Mutating a nanobody against holo-[acyl-carrier-protein] synthase

The nanobody covers a patch of alphaproteobacterial holo-[acyl-carrier-protein] synthase made of a helix rich in lysine and arginine, several strands bearing both nonpolar and charged side chains, and nearby loops, including the C-terminal tail. All structures and binding effects here are model predictions, and experiments might show something different.

Target sequence: MVERETMIFGIGSDLFDIRRMSRILDLYGNKFTQRVFTQDEQLRSERRNNKAASYAKRFSAKEACAKALGTGFSHGITWRDFEVVSLPIGKPLMKVKGKALRLLKRLVPRKYETVVHLSMTDDYPWVQAFVIIEALSVDSS

Starting nanobody: QVQLVESGGGLVQVGGSLRLSCVVSGSIDNNYVIGWYRQAPGKRREMVADILPDGETDYAGSVKGRFTISRDNAKKTSYLQMNNVKPEDTGVYYCRLWNPLYYWGQGTQVTVSS

The predicted pose of the binder on its target:
């Protein structure tokens, strides 16, 4: 068994009211969704019976990840730097791009693999997202 | 889904040059970090170089100035140009892709001989 060194580099969470997302979508529609979400995120959320809940979860996930990085949406880091993707089994993952990716690479030393853990939950009207940025030593097995 | 195939490994004389290639296939956009790692017999796999989607590069101290990593996003290919190779560069060289999952190639053997 190969023992991998691990450490936590950041934690973030966010709580969001689905009804606020509903109002944002009613007022702004595609202007908002195109600015905040990737095309794939929009496609996935538009297929859901409750579109506002799906968008709210992804919105909250981006907030949580920005908090875990320690910057929020500042210094050129934007909403579209973060993308919620899913494994075939439905497990959510956070994909980091752009300036957020550059920051993440600087935050975690090179000899480590970075894992960005994402968990999302909802209990109407609330959604909540949690992000943990973990570093693991490179697996040589 | 995502697969990485290395090529270009082989025997090279001390002081010589070798170029490794890694082709990425599967359904994936260009928003990934791709890099090269190596493992000598009896040693841990270590980072050699990586390159971000925007072209920013990073190198291990032991190869800085001798190796150059590059990428061609249109061909989904990463290259590692190895110049002035030394005996300590001998090992299996692996291509790795990340964002958000890690994918590894099968490895290609590089052997530096005098």
């Amino acid at each position: 068994m190969v023992e991998r060194e691990t450490m936590i580099f950041g934690i973030g969470s966010d709580l969001f009211d689905i009804r606020r997302m509903s109002r944002i979508l009613d007022l702004y529609g595609n202007k908002f969704t195109q600015r905040v979400f990737t095309q794939d995120e929009q496609l996935r959320s538009e297929r859901r019976n409750n579109k506002a809940a799906s968008y709210a979860k992804r919105f909250s996930a981006k907030e949580a990840c920005a908090k875990a990085l320690g910057t929020g949406f500042s210094h050129g880091i934007t909403w579209r730097d973060f993308e919620v993707v899913s494994l075939p089994i439905g497990k959510p993952l956070m994909k980091v791009k752009g300036k957020a990716l550059r920051l993440l690479k600087r935050l975690v030393p090179r000899k480590y693999e970075t894992v960005v853990h994402l968990s999302m939950t909802d209990d109407y009207p609330w959604v909540q997202a949690f992000v943990i940025i973990e570093a693991l030593s490179v697996d040589s097995s | 889904q995502v697969q990485l195939v290395e090529s270009g490994g082989g025997l090279v004389q001390v002081g010589g040059s070798l170029r490794l290639s890694c082709v990425v296939s599967g359904s994936i956009d260009n928003n990934y970090v791709i890099g090269w790692y190596r493992q000598a017999p009896g040693k841990r796999r270590e980072m050699v170089a990586d390159i971000l989607p925007d072209g920013e590069t990073d190198y291990a101290g032991s190869v800085k100035g001798r190796f150059t990593i590059s990428r061609d996003n249109a061909k989904k290919t990463s290259y590692l140009q190895m110049n002035n190779v030394k005996p300590e560069d001998t090992g299996v060289y692996y291509c790795r892709l990340w964002n958000p999952l890690y994918y590894w190639g099968q490895g290609t053997q590089v052997t530096v001989s005098s």

Residues are numbered sequentially along each chain, without an antibody numbering scheme. The binder's CDR2 faces the target's helix, CDR3 lies along the strands, and CDR1 sits near target Lys95 and Lys97. Each design is compared with the baseline, the best sequence so far.

Following R96I+L101F, the target is predicted to be bound far more weakly than by the starting baseline. In CDR3, binder Arg96 forms a salt bridge with target Glu113, and binder Leu101 rests against target Leu87 and Leu93. The variant has no reliable modelled placement, so either the lost charge or the bulkier ring could be responsible.

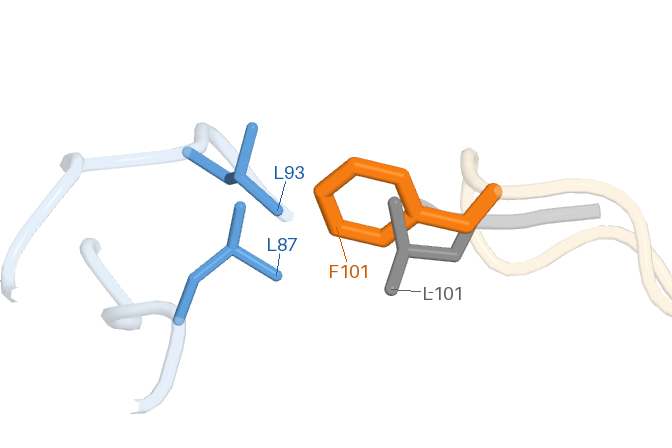
L101F overlaid on the earlier design's pose near target Leu87 and Leu93, with the old side chain gray, the new one orange and target residues blue. Throughout, dashed lines are the polar contacts of just the one model drawn; the text follows the consensus of the predictions, so the two can differ.

When D54E is introduced into the baseline, predicted binding improves. Both acids at this CDR2 position form a salt bridge with target Arg102. Glutamate's extra methylene may ease the pairing, but the contacts show no clear reason for the gain. This design becomes the baseline.

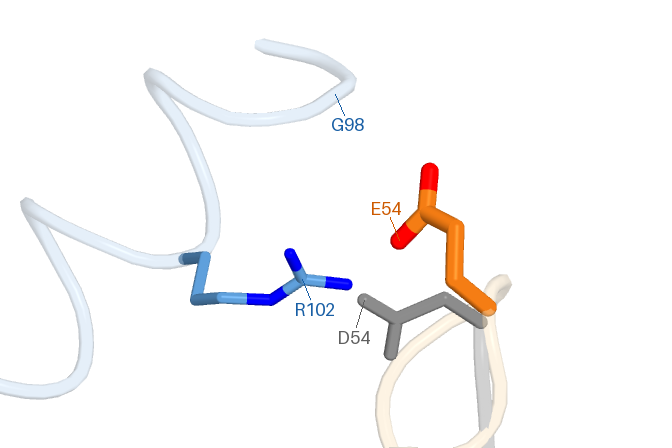
D54E with target Gly98 and Arg102.

Once N99H is made, the computed interaction is severely undermined. Asn99 in CDR3 lies against target Lys95 and hydrogen-bonds to the backbone of target Val96. The histidine variant cannot be placed with confidence, and its ring may be unable to reproduce the small amide's bond.

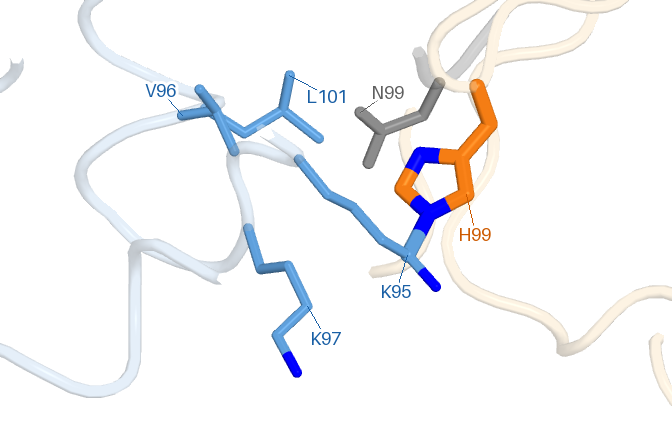
N99H with target Lys95, Val96, Lys97 and Leu101.

Following N31D+P100W, the target is expected to be bound more tightly. In CDR1, Asn31 only rests on target Lys97, whereas Asp31 adds a salt bridge to target Lys95, despite lying near the like charge of target Glu83. In CDR3, Trp100 keeps proline's contacts with target Leu93 and Lys95 and extends to Val85. Either change could help, and both enter the baseline.

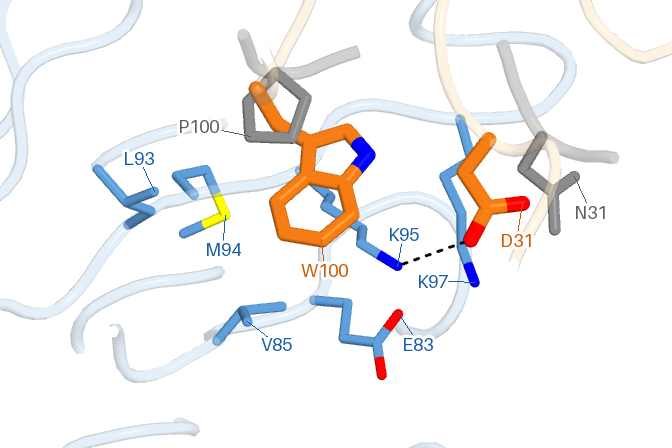
P100W and N31D with target Glu83, Val85, Leu93, Met94, Lys95 and Lys97.

When D58F is introduced, predicted binding is greatly weakened. Asp58 in CDR2 pairs with both Lys105 and Arg110 of the target. Phenylalanine can form neither salt bridge, a plausible cost in this background, although no dependable pose emerges to show it.

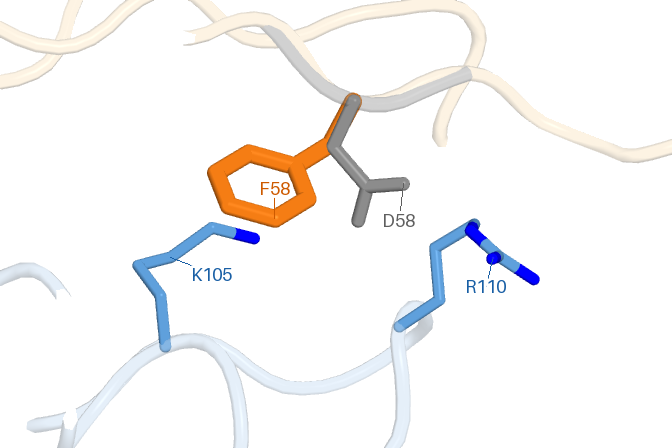
D58F overlaid on the earlier design's pose near target Lys105 and Arg110.

Once E54D+N99A is made, the modelled interaction is weakened. Binder Glu54 only grazes target Arg102 in the current baseline, and Asp54 restores that salt bridge. Ala99, however, loses the hydrogen bond to target Val96 and scarcely reaches target Leu101 and Thr114. Both mutations may contribute, since aspartate was also the less favored acid earlier.

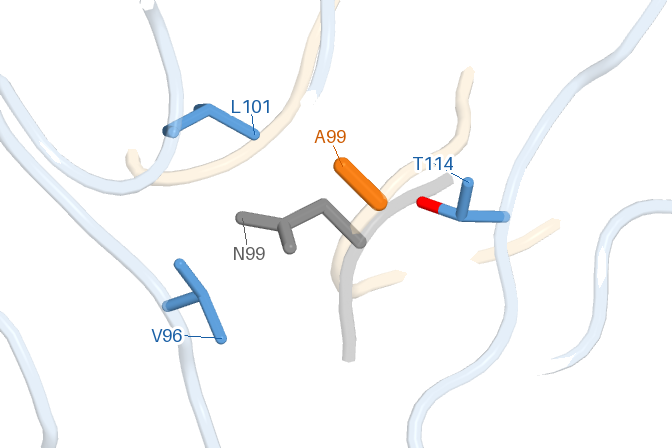
N99A with target Val96, Leu101 and Thr114.

Following R96H+N99F, the target is predicted to be bound much less well. Binder His96 replaces the salt bridge to target Glu113 with a hydrogen bond. Binder Phe99 nestles among target Val96, Leu101, Leu104 and Val116 but gives up the backbone hydrogen bond. The added nonpolar contact apparently cannot offset the combined changes.

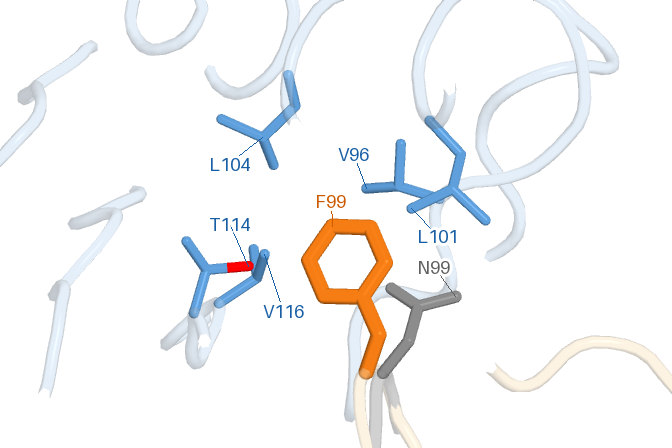
N99F with target Val96, Leu101, Leu104, Thr114 and Val116.

When N99Y is introduced, computed binding falls sharply. Tyrosine lies against target Lys95 and hydrogen-bonds to it, abandoning asparagine's contacts with target Val96 and Leu101. This single mutation suggests that a hydrogen bond to a different partner is a poor substitute for the one to Val96.

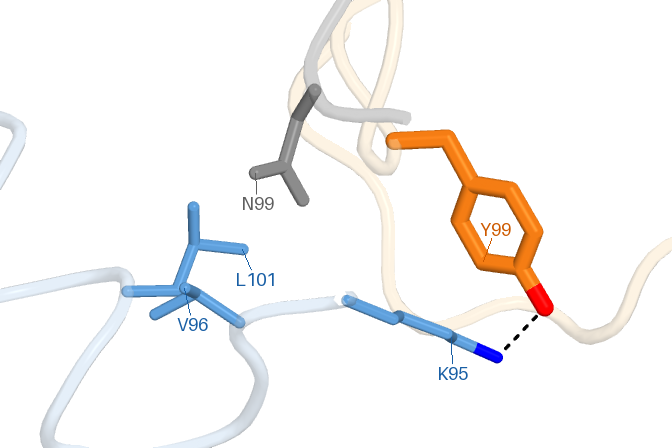
N99Y with target Lys95, Val96 and Leu101.

Once D31V+V33Y is made, the predicted interaction is badly undermined. Valine removes binder Asp31's salt bridge to target Lys95, while tyrosine puts a large ring where binder Val33 just brushes target Leu101. Lost charge and crowding in CDR1 are both possible causes, and the variant gives no trustworthy pose.

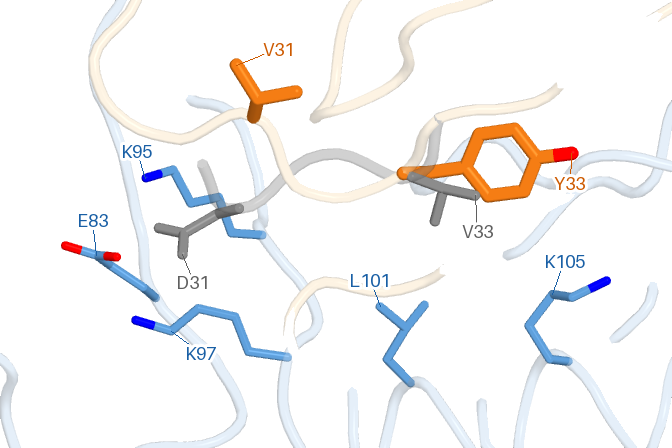
D31V and V33Y overlaid on the earlier design's pose near target Glu83, Lys95, Lys97, Leu101 and Lys105.

Following Y59N+Y102L, the target is expected to be bound less well. Position 59 in CDR2 hydrogen-bonds to target Arg110 through its own backbone, so asparagine keeps the bond. In CDR3, Tyr102 bonds to the backbone of target Thr114 and leans on target Val115, whereas Leu102 makes no lasting contact. Binder Asp31 also loses its salt bridge. Position 102 is the likelier cause, though it is not tested alone.

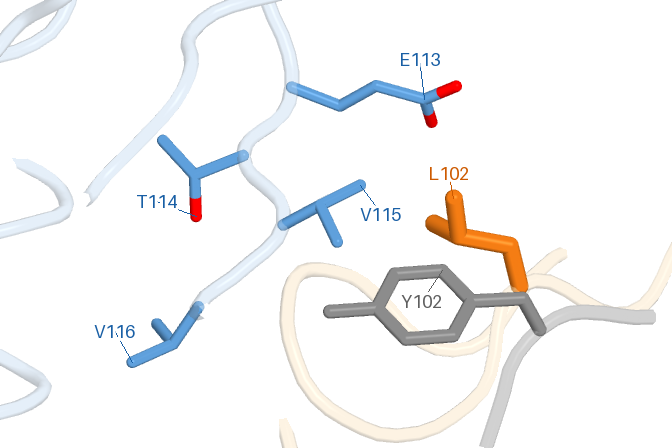
Y102L with target Glu113, Thr114, Val115 and Val116.

When W98Y+N99S is introduced, modelled binding is greatly weakened. Trp98 in CDR3 spans target Lys105, Glu113 and Thr114, but the smaller tyrosine retains only Glu113. Binder Ser99, though polar, does not keep the bond to target Val96. Adjacent CDR3 positions thus lose contacts together, and their effects cannot be separated.

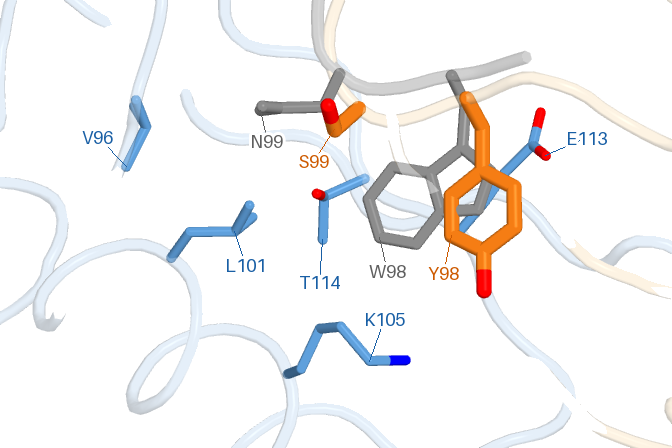
W98Y and N99S with target Val96, Leu101, Lys105, Glu113 and Thr114.

Once N99K is made, the computed interaction is severely undermined. A long, positive side chain replaces the amide that bonds to target Val96, close to target Lys95. The variant's placement is uncertain, but losing that bond would fit the other substitutions here, and charge repulsion may add to the cost.

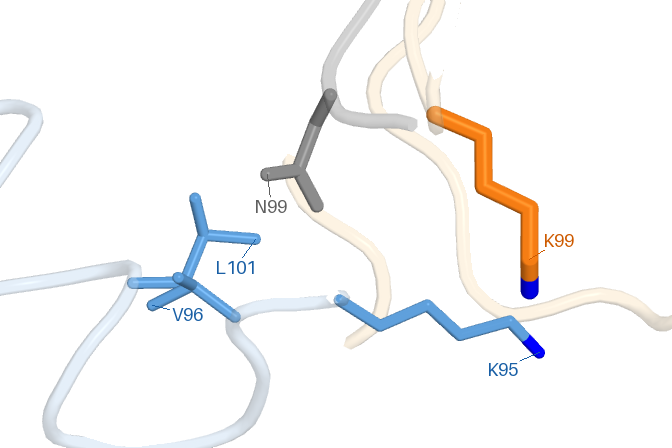
N99K overlaid on the earlier design's pose near target Lys95, Val96 and Leu101.

Following D58F+Y102R, the target is predicted to be bound better than by the baseline. Binder Phe58 trades its salt bridges for packing against target Lys105 and Arg106. Binder Arg102 keeps tyrosine's contacts with target Thr114 and Val115 and adds a salt bridge to target Glu113, which also gains a hydrogen bond from framework Tyr37. Because D58F alone fared far worse on the same baseline, Y102R accounts for the reversal, although whether Phe58 helps in its company is unknown. Both mutations are carried forward.

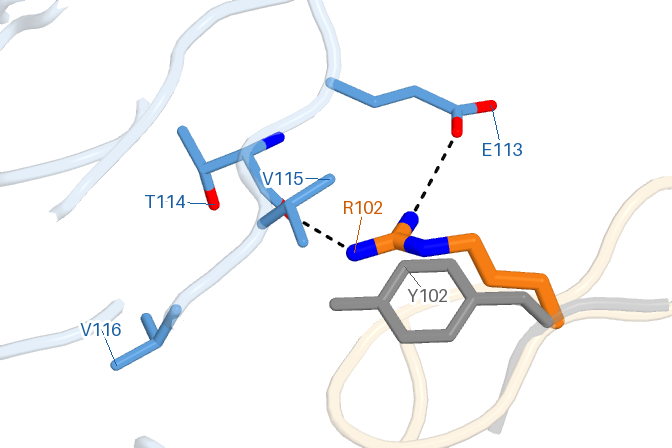
Y102R with target Glu113, Thr114, Val115 and Val116.

When V33I+W100P is introduced, predicted binding drops steeply. Binder Ile33 touches target Leu101 just as valine does. Proline at binder position 100 keeps target Leu93 and Lys95 but loses Val85, and binder Asp31 no longer pairs with target Lys95. The smaller side chain at position 100 is the more evident suspect.

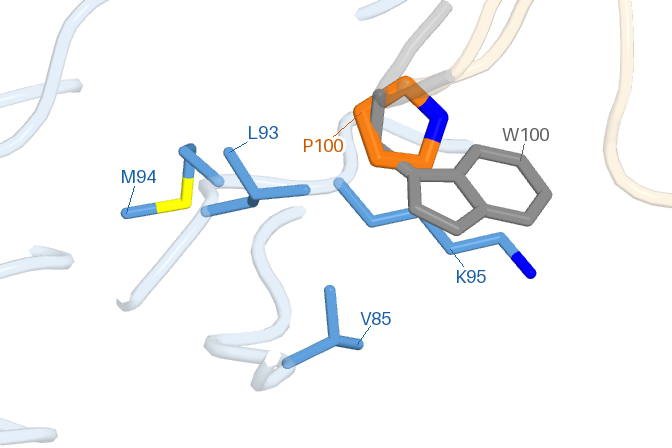
W100P with target Val85, Leu93, Met94 and Lys95.

Once W100P is made alone, the modelled interaction is again greatly weakened, so V33I is not needed for a large loss. Proline here touches the same target residues as tryptophan, Val85, Leu93 and Lys95, so the partners alone do not explain the result. The broad indole probably covers them more fully, and proline may also alter the loop, as framework Tyr37 loses its bond to target Glu113.

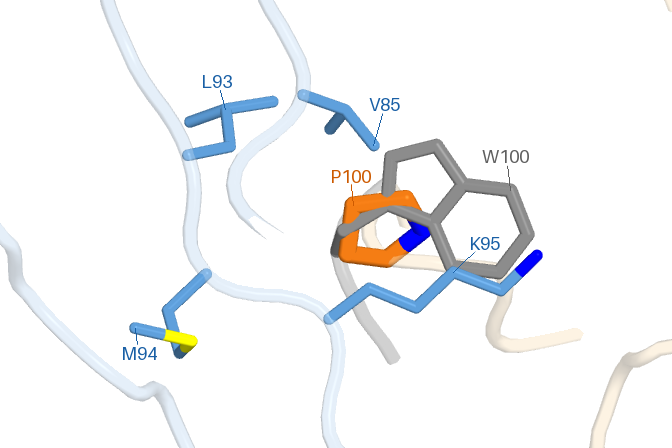
W100P with target Val85, Leu93, Met94 and Lys95.

The best design overall carries N31D+D54E+D58F+P100W+Y102R. It is predicted to bind far better than the starting nanobody, with a confidently modelled interface.

Final nanobody: QVQLVESGGGLVQVGGSLRLSCVVSGSIDNDYVIGWYRQAPGKRREMVADILPEGETFYAGSVKGRFTISRDNAKKTSYLQMNNVKPEDTGVYYCRLWNWLRYWGQGTQVTVSS

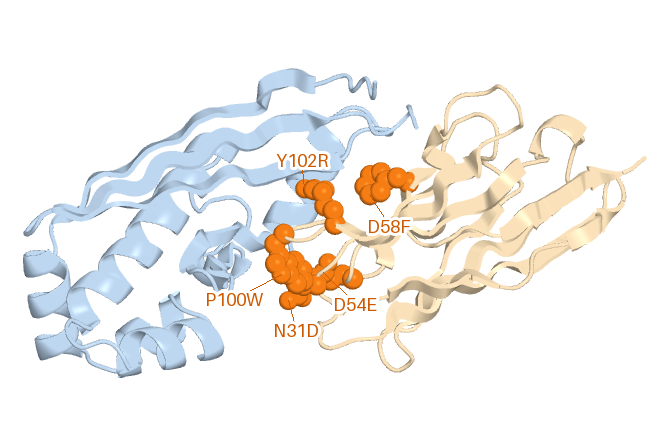
The final complex, with the target pale blue, the binder pale orange and the side chains that differ from the start as orange spheres.

The predictions favor a CDR3 that combines broad packing with precise polar contacts. They favor tryptophan at binder position 100 over target Val85, Leu93 and Lys95, and asparagine at 99 for the backbone of target Val96. Arginine at binder position 102 pairs with target Glu113 while bonding to the Thr114 backbone. Binder Arg96 and Trp98 also seem worth keeping, although each was replaced only alongside another mutation.

Around this core, the favored design meets the target's positive charges with acids: binder Asp29 and Asp31 at target Lys95, Asp50 at target Lys105, and Glu56 at target Arg102 and Arg106. Glutamate is preferred at binder position 54, though it makes no firm contact in the final model. The predictions argue against replacing binder Asn99, returning position 100 to proline, or introducing Phe58 without the accompanying arginine at binder position 102.